Q: How can a small protein grip a surface where acidic, basic and amide side chains surround an exposed isoleucine? That is the problem posed by this site on a rhodanese-like domain-containing protein from Gammaproteobacteria.

The target sequence is: MSVNWISPAQFSELNLSLKNDILCLDIRSEQEHQLSHIPGSCLVTPHNIAHVRAESLLVYCQSGIRTERLSQTLENLQNKQIYLLEGGLDAWKAKGMKTQG

The starting design, a 92-residue minibinder, is: DSSATMVLYDANDNVIDSVELKSIKYFRRAARKLAKKAGVRLVAANAQFVQRLEDGRFLFAWAVKFVDKNGNKAFADGEITVPPSDSTIEDD

Predicted complex (target, then binder):
Amino acid sequence: MSVNWISPAQFSELNLSLKNDILCLDIRSEQEHQLSHIPGSCLVTPHNIAHVRAESLLVYCQSGIRTERLSQTLENLQNKQIYLLEGGLDAWKAKGMKTQG
Amino acid sequence: DSSATMVLYDANDNVIDSVELKSIKYFRRAARKLAKKAGVRLVAANAQFVQRLEDGRFLFAWAVKFVDKNGNKAFADGEITVPPSDSTIEDD
Repeated sequence: MSVNWISPAQFSELNLSLKNDILCLDIRSEQEHQLSHIPGSCLVTPHNIAHVRAESLLVYCQSGIRTERLSQTLENLQNKQIYLLEGGLDAWKAKGMKTQG
Repeated sequence: DSSATMVLYDANDNVIDSVELKSIKYFRRAARKLAKKAGVRLVAANAQFVQRLEDGRFLFAWAVKFVDKNGNKAFADGEITVPPSDSTIEDD
């Protein structure tokens, strides 16, 4: 299993095939998601991350703190590649990357 | 009127310590107090408005990161509701 931080810049530089295989998971509240989120991301609760069927995940919150707290738990998941978005949605927006909401 | 408890967890989700958060207004003060009480260093603190509730109160979500003397990470996060008069967070 593998959990790695990835910056918005690093994510944007990934091969398109790899990016298309990554499911983005938003662990914030429904209200936060509705106001602004990464396009195509699914709102999930932290305990439900283990039940997501995709093998490659990008997990994010607003600033990265809530996802960092989960990192050791996420390292216990089997057969998944998990990226944690460095700086969260705040950093994503600061890099000028697209949001939906 | 509501308050919250800022509970400090180690990386394995064991409780280390706690302080009362009486209002989001005192968020930074509570984080510093918890750091001093638990003997850890405050590294990051973020709080954000989430929504206005039907009764007119404001919901905030907050998260705090600390590092202990051995370099181990510790965290607190949660929510709190406050009247609009308390919605401005005091600086350090």

A: The binder has to accommodate both charges and cover the hydrophobic spot, here using the face of a beta sheet. All structures and outcomes that follow are computed, with binding predicted from a model's rating of the interface and never measured. Each variant is compared with the parent sequence, the best design up to that point.

Q: The binder's F75, on strand 5, lies against the target's E68 and R69. What does F75Y do?

A: It scores far below the parent sequence, and the model cannot place the binder with confidence. Tyrosine adds only a hydroxyl, so perhaps the ring's tip has no room for one, or no partner for it.

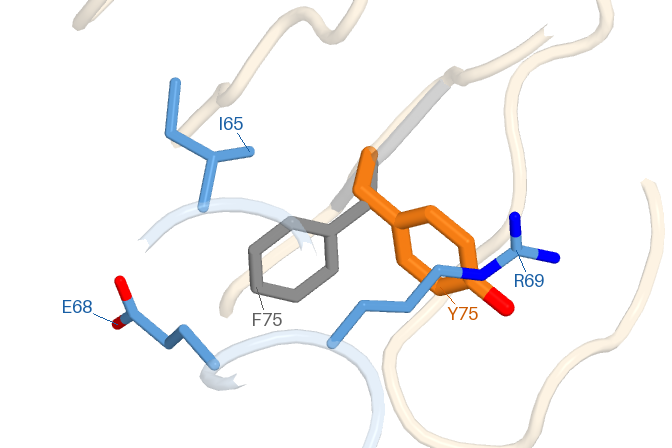
F75Y near the target's I65, E68 and R69, overlaid on the parent's pose, with the old side chain gray, the new one orange and target residues blue. The close-ups each come from a single predicted structure, whose polar contacts are dashed; only those that persist from model to model count as bonds in the text.

Q: And F75D, putting an acid where that ring meets E68 and R69?

A: Predicted binding is much weaker, with no dependable pose. Aspartate could in principle pair with R69, but it gives up the ring's broad surface and probably brings its charge close to E68.

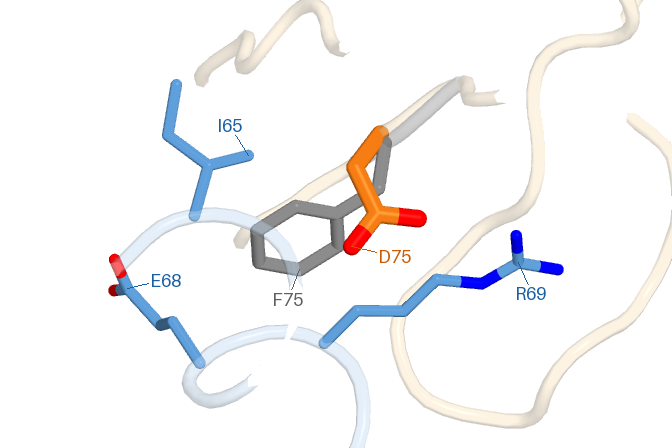
F75D overlaid on the parent's pose, beside the target's I65, E68 and R69.

Q: The binder's loop residue N12 grazes the target's Q72, and D77 on strand 5 forms a salt bridge with R69. How does N12V with D77A fare?

A: The pair is far inferior by the score, and its docking is uncertain. Losing the salt bridge is a plausible cause, though the loop swap may contribute.

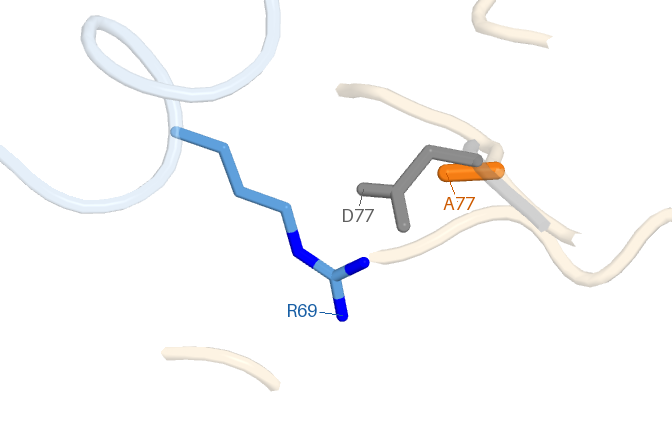
D77A overlaid on the parent's pose, with the target's R69.

Q: What about V64L with D77E? The binder's V64, on strand 4, only brushes the target's I65, while D77 has its bridge to R69.

A: This variant also falls far below the parent sequence and has no reliable pose. Glutamate keeps the charge but reaches farther, which may spoil the pairing. Leucine could equally disturb the binder's sheet.

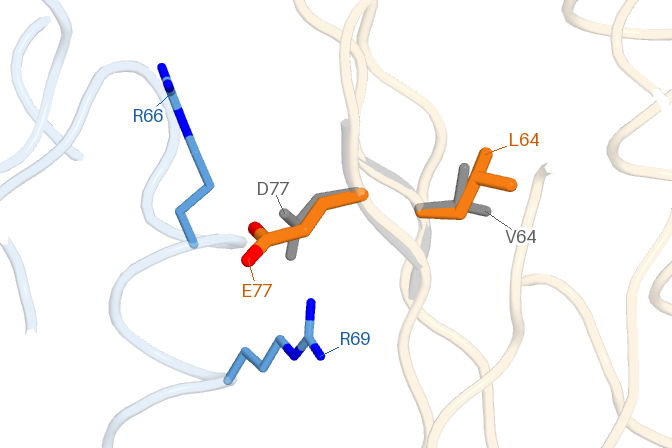
D77E and V64L overlaid on the parent's pose, with the target's R66 and R69.

Q: On strand 3, the binder's V50 rests against the target's Q31 and E32. What happens with V50M?

A: Predicted binding is weaker, and the binder's placement is unclear. Valine is compact and well suited to strands, so a long, flexible methionine may fit this spot less neatly.

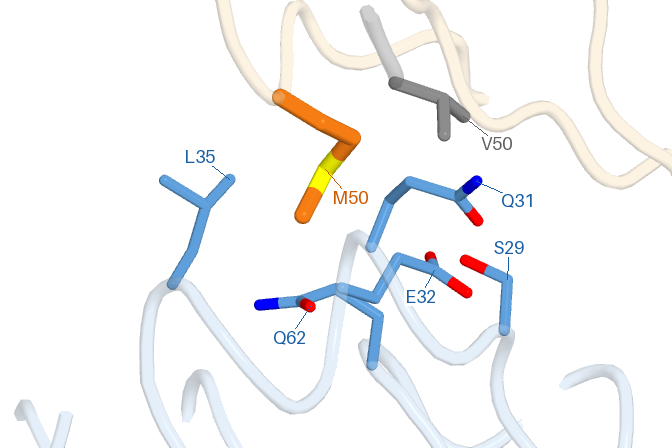
V50M with the target's S29, Q31, E32, L35 and Q62.

Q: The binder's A63, on strand 4, sits on the target's I65, and F75 covers E68 and R69. What comes of A63S with F75L?

A: Together they score below the parent sequence, without a trustworthy pose. Serine would put a polar group against isoleucine, and leucine lacks the flat aromatic face. Either could be responsible.

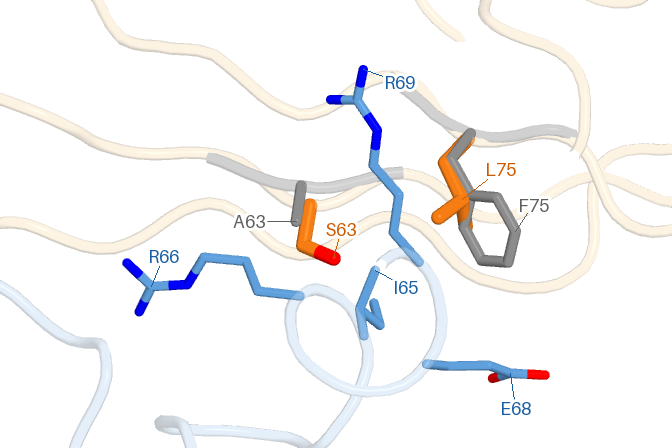
F75L and A63S overlaid on the parent's pose, near the target's I65, R66, E68 and R69.

Q: The binder's I16, on strand 2, has no consistent contact with the target, while N46 on strand 3 touches S63 and I65. How does I16L with N46H compare?

A: It is superior by the score and becomes the parent sequence. H46 lies against the target's Q62 and S63 and hydrogen bonds to D90, while L16 still makes no lasting contact. Histidine's longer reach to an acid is the likelier explanation, but neither swap is tried alone.

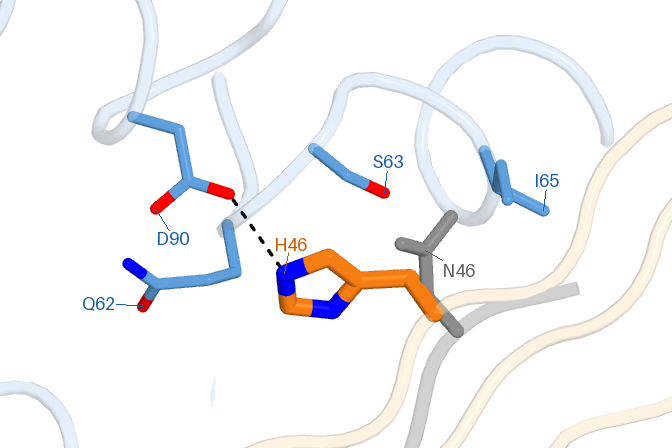
N46H among the target's Q62, S63, I65 and D90.

Q: The binder's Q51, on strand 3, leans on the target's Q31. What is the effect of Q51M?

A: The variant scores far below the parent sequence, and no pose is convincing. Methionine is similar in length but lacks the amide, which may suit a polar neighbor better. The modest original contact does not explain so large a drop.

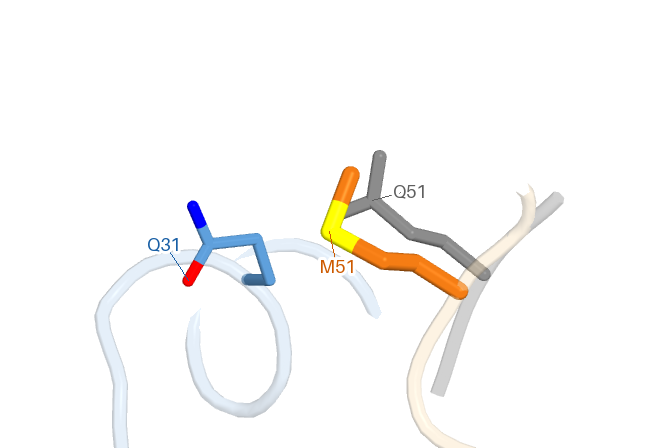
Q51M overlaid on the parent's pose, next to the target's Q31.

Q: On strand 4, the binder's K65 lies along the target's E68 and forms a salt bridge with it. What does K65F give?

A: Much weaker predicted binding, with the docking unresolved. A phenyl ring cannot replace the positive charge, and it may leave the target's acid covered without its partner.

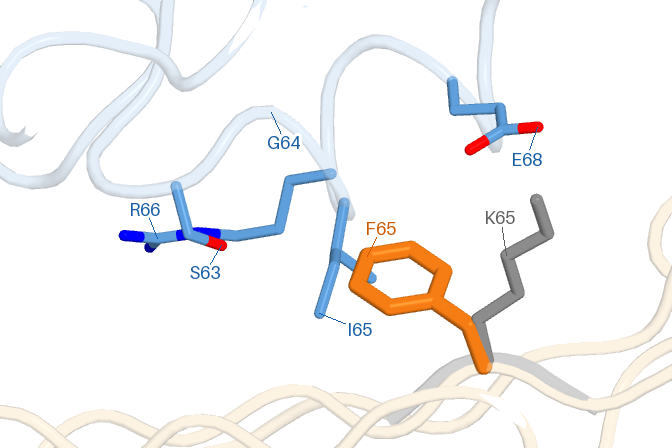
K65F overlaid on the parent's pose, with the target's S63, G64, I65, R66 and E68.

Q: The binder's A11, in a loop, only just reaches the target's Q72. How about A11R?

A: This scores above the parent sequence and is carried forward. R11 hydrogen bonds to the target's S71 and the backbone of E68 and R69, and rests on Q72. Elsewhere, the binder's F75 gains contact with I65, and its K73 stops packing against E68 while keeping their salt bridge. The long side chain seems to reach a stretch of helix that alanine leaves uncovered.

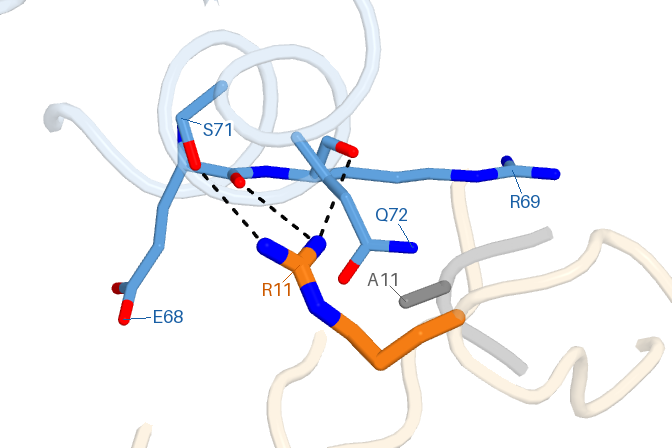
A11R beside the target's E68, R69, S71 and Q72.

Q: What does A63H do, where the binder's alanine meets the target's I65?

A: It is far inferior by the score, and the model settles on no clear pose. The sheet probably sits too close to I65 to admit a ring.

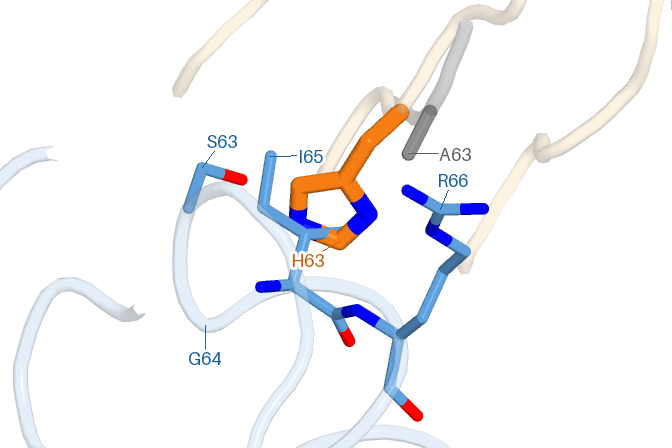
A63H overlaid on the parent's pose, near the target's S63, G64, I65 and R66.

Q: And K65N, a small polar replacement for the binder lysine that pairs with E68?

A: Predicted binding is again much weaker, with no secure placement. Both phenylalanine and asparagine fare badly here, which suggests that lysine's charge and reach matter more than bulk or polarity alone.

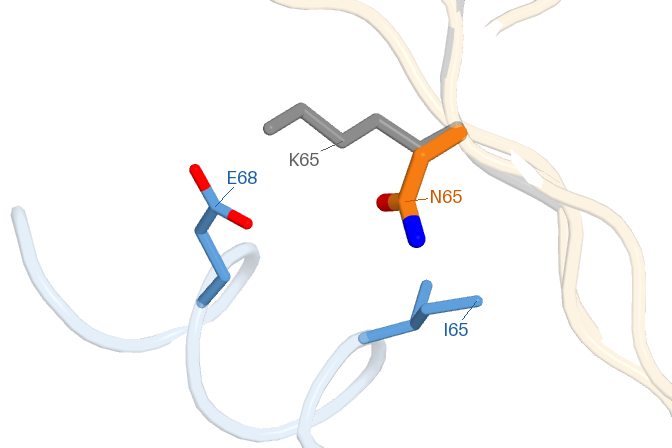
K65N overlaid on the parent's pose, with the target's I65 and E68.

Q: The binder's Q48, on strand 3, now touches and hydrogen bonds to the target's Q62, and K73 on strand 5 bridges to E68. What happens with Q48M and K73P?

A: The combination scores far below the parent sequence, and its pose is in doubt. Methionine gives up the hydrogen bond, while proline removes a charge and tends to disrupt strands. Their effects cannot be separated.

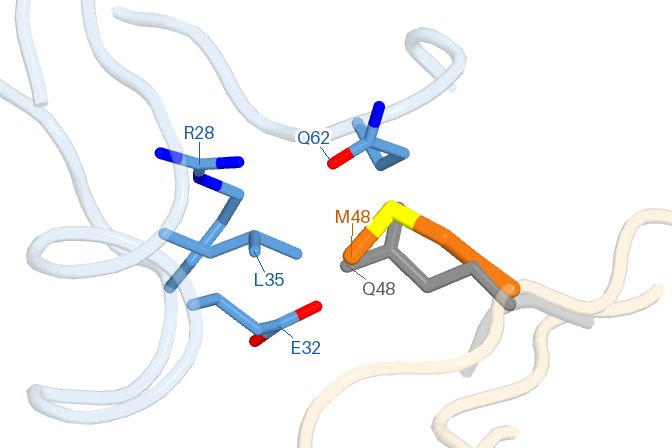
Q48M with the target's R28, E32, L35 and Q62.

Q: What about Q48H alone, at that same contact with Q62?

A: Predicted binding is much stronger, and this becomes the parent sequence. H48 keeps the packing and hydrogen bond with Q62 and also bonds to the target's E32. Its rigid ring, with two nitrogens, probably holds both partners at once better than a flexible glutamine does.

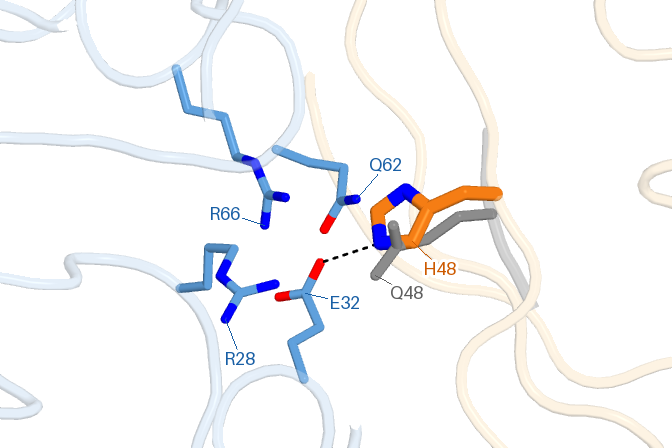
Q48H among the target's R28, E32, Q62 and R66.

Q: The binder's H46 contacts Q62 and S63 and bonds to D90, while A63 sits on I65. How does H46L with A63V do?

A: It is far inferior by the score. L46 only skims the target's S63 and I65, and the D90 bond is gone. V63 touches I65 and R66, but the binder's A44 loses I65, and R11 loses its bond to the E68 backbone. The missing polar link, a sheet nudged outward by valine, or both could account for this.

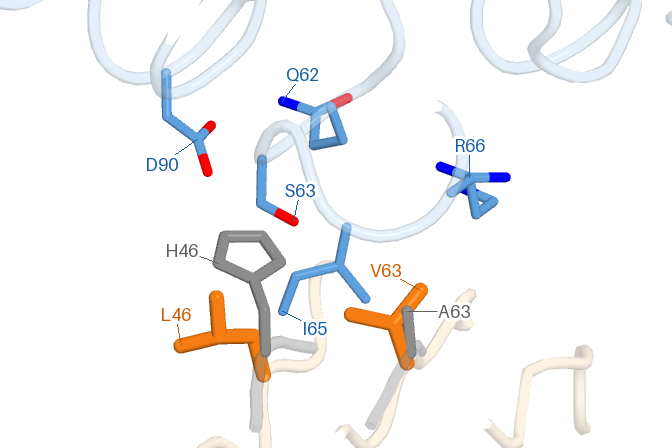
H46L and A63V with the target's Q62, S63, I65, R66 and D90.

Q: The binder's R11 bonds to S71 and the E68 backbone and rests on Q72. What does R11F change?

A: The variant scores about level with the parent sequence, so arginine stays. F11 lies against the target's R69 and Q72 without those hydrogen bonds, and the binder's F75 loses contact with I65. Packing can apparently stand in for hydrogen bonding here, so the advantage over alanine may come largely from size.

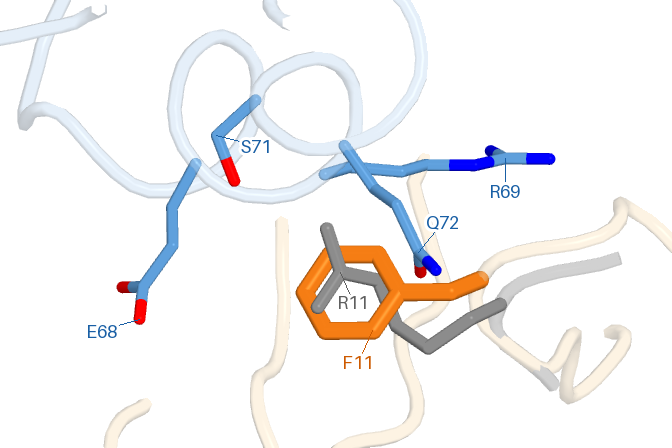
R11F beside the target's E68, R69, S71 and Q72.

Q: What of Q51H, where the binder's glutamine leans on the target's Q31?

A: It scores below the parent sequence, and H51 keeps no regular contact with the target. Taken with the methionine result, this suggests that the position prefers a side chain that is both flexible and polar.

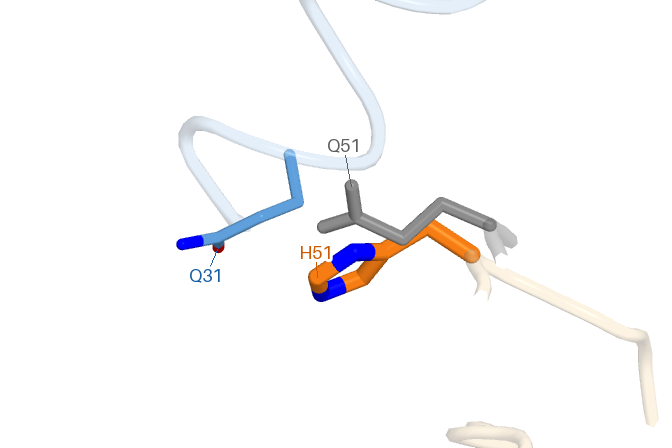
Q51H near the target's Q31.

Q: Which design comes out best overall?

A: The one carrying A11R, I16L, N46H and Q48H. It scores far above the starting design, and its interface is predicted with confidence.

Its sequence is: DSSATMVLYDRNDNVLDSVELKSIKYFRRAARKLAKKAGVRLVAAHAHFVQRLEDGRFLFAWAVKFVDKNGNKAFADGEITVPPSDSTIEDD

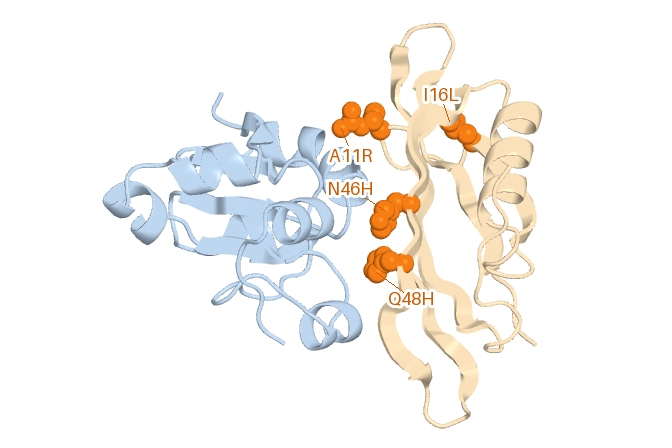
The final complex, with the target pale blue, the binder pale orange and side chains that differ from the start as orange spheres.

Q: So what does this target want from a binder?

A: The predictions favor polar partners along strand 3. The clearest is H48, linking the target's E32 and Q62. H46 reaches D90, though its benefit is seen only alongside I16L. Compact V50 and flexible Q51 cover the area around Q31.

Over the target's helix from I65 to Q72, they favor a small A63 against I65 and an unmodified phenyl ring at 75 across I65, E68 and R69. The binder's K65 and K73 meet E68, and its D13 and D77 meet R69, with Y9 packed against that arginine. Of these charges, only K65 is probed by itself. Position 11 does about equally well with arginine or phenylalanine reaching Q72.

The predictions argue against bulk at 63, a hydroxyl or acid at 75, loss of the charge at 65, and methionine in place of V50 or Q51. The binder's E79 remains near the like-charged E32 of the target, and whether changing it would help is untested.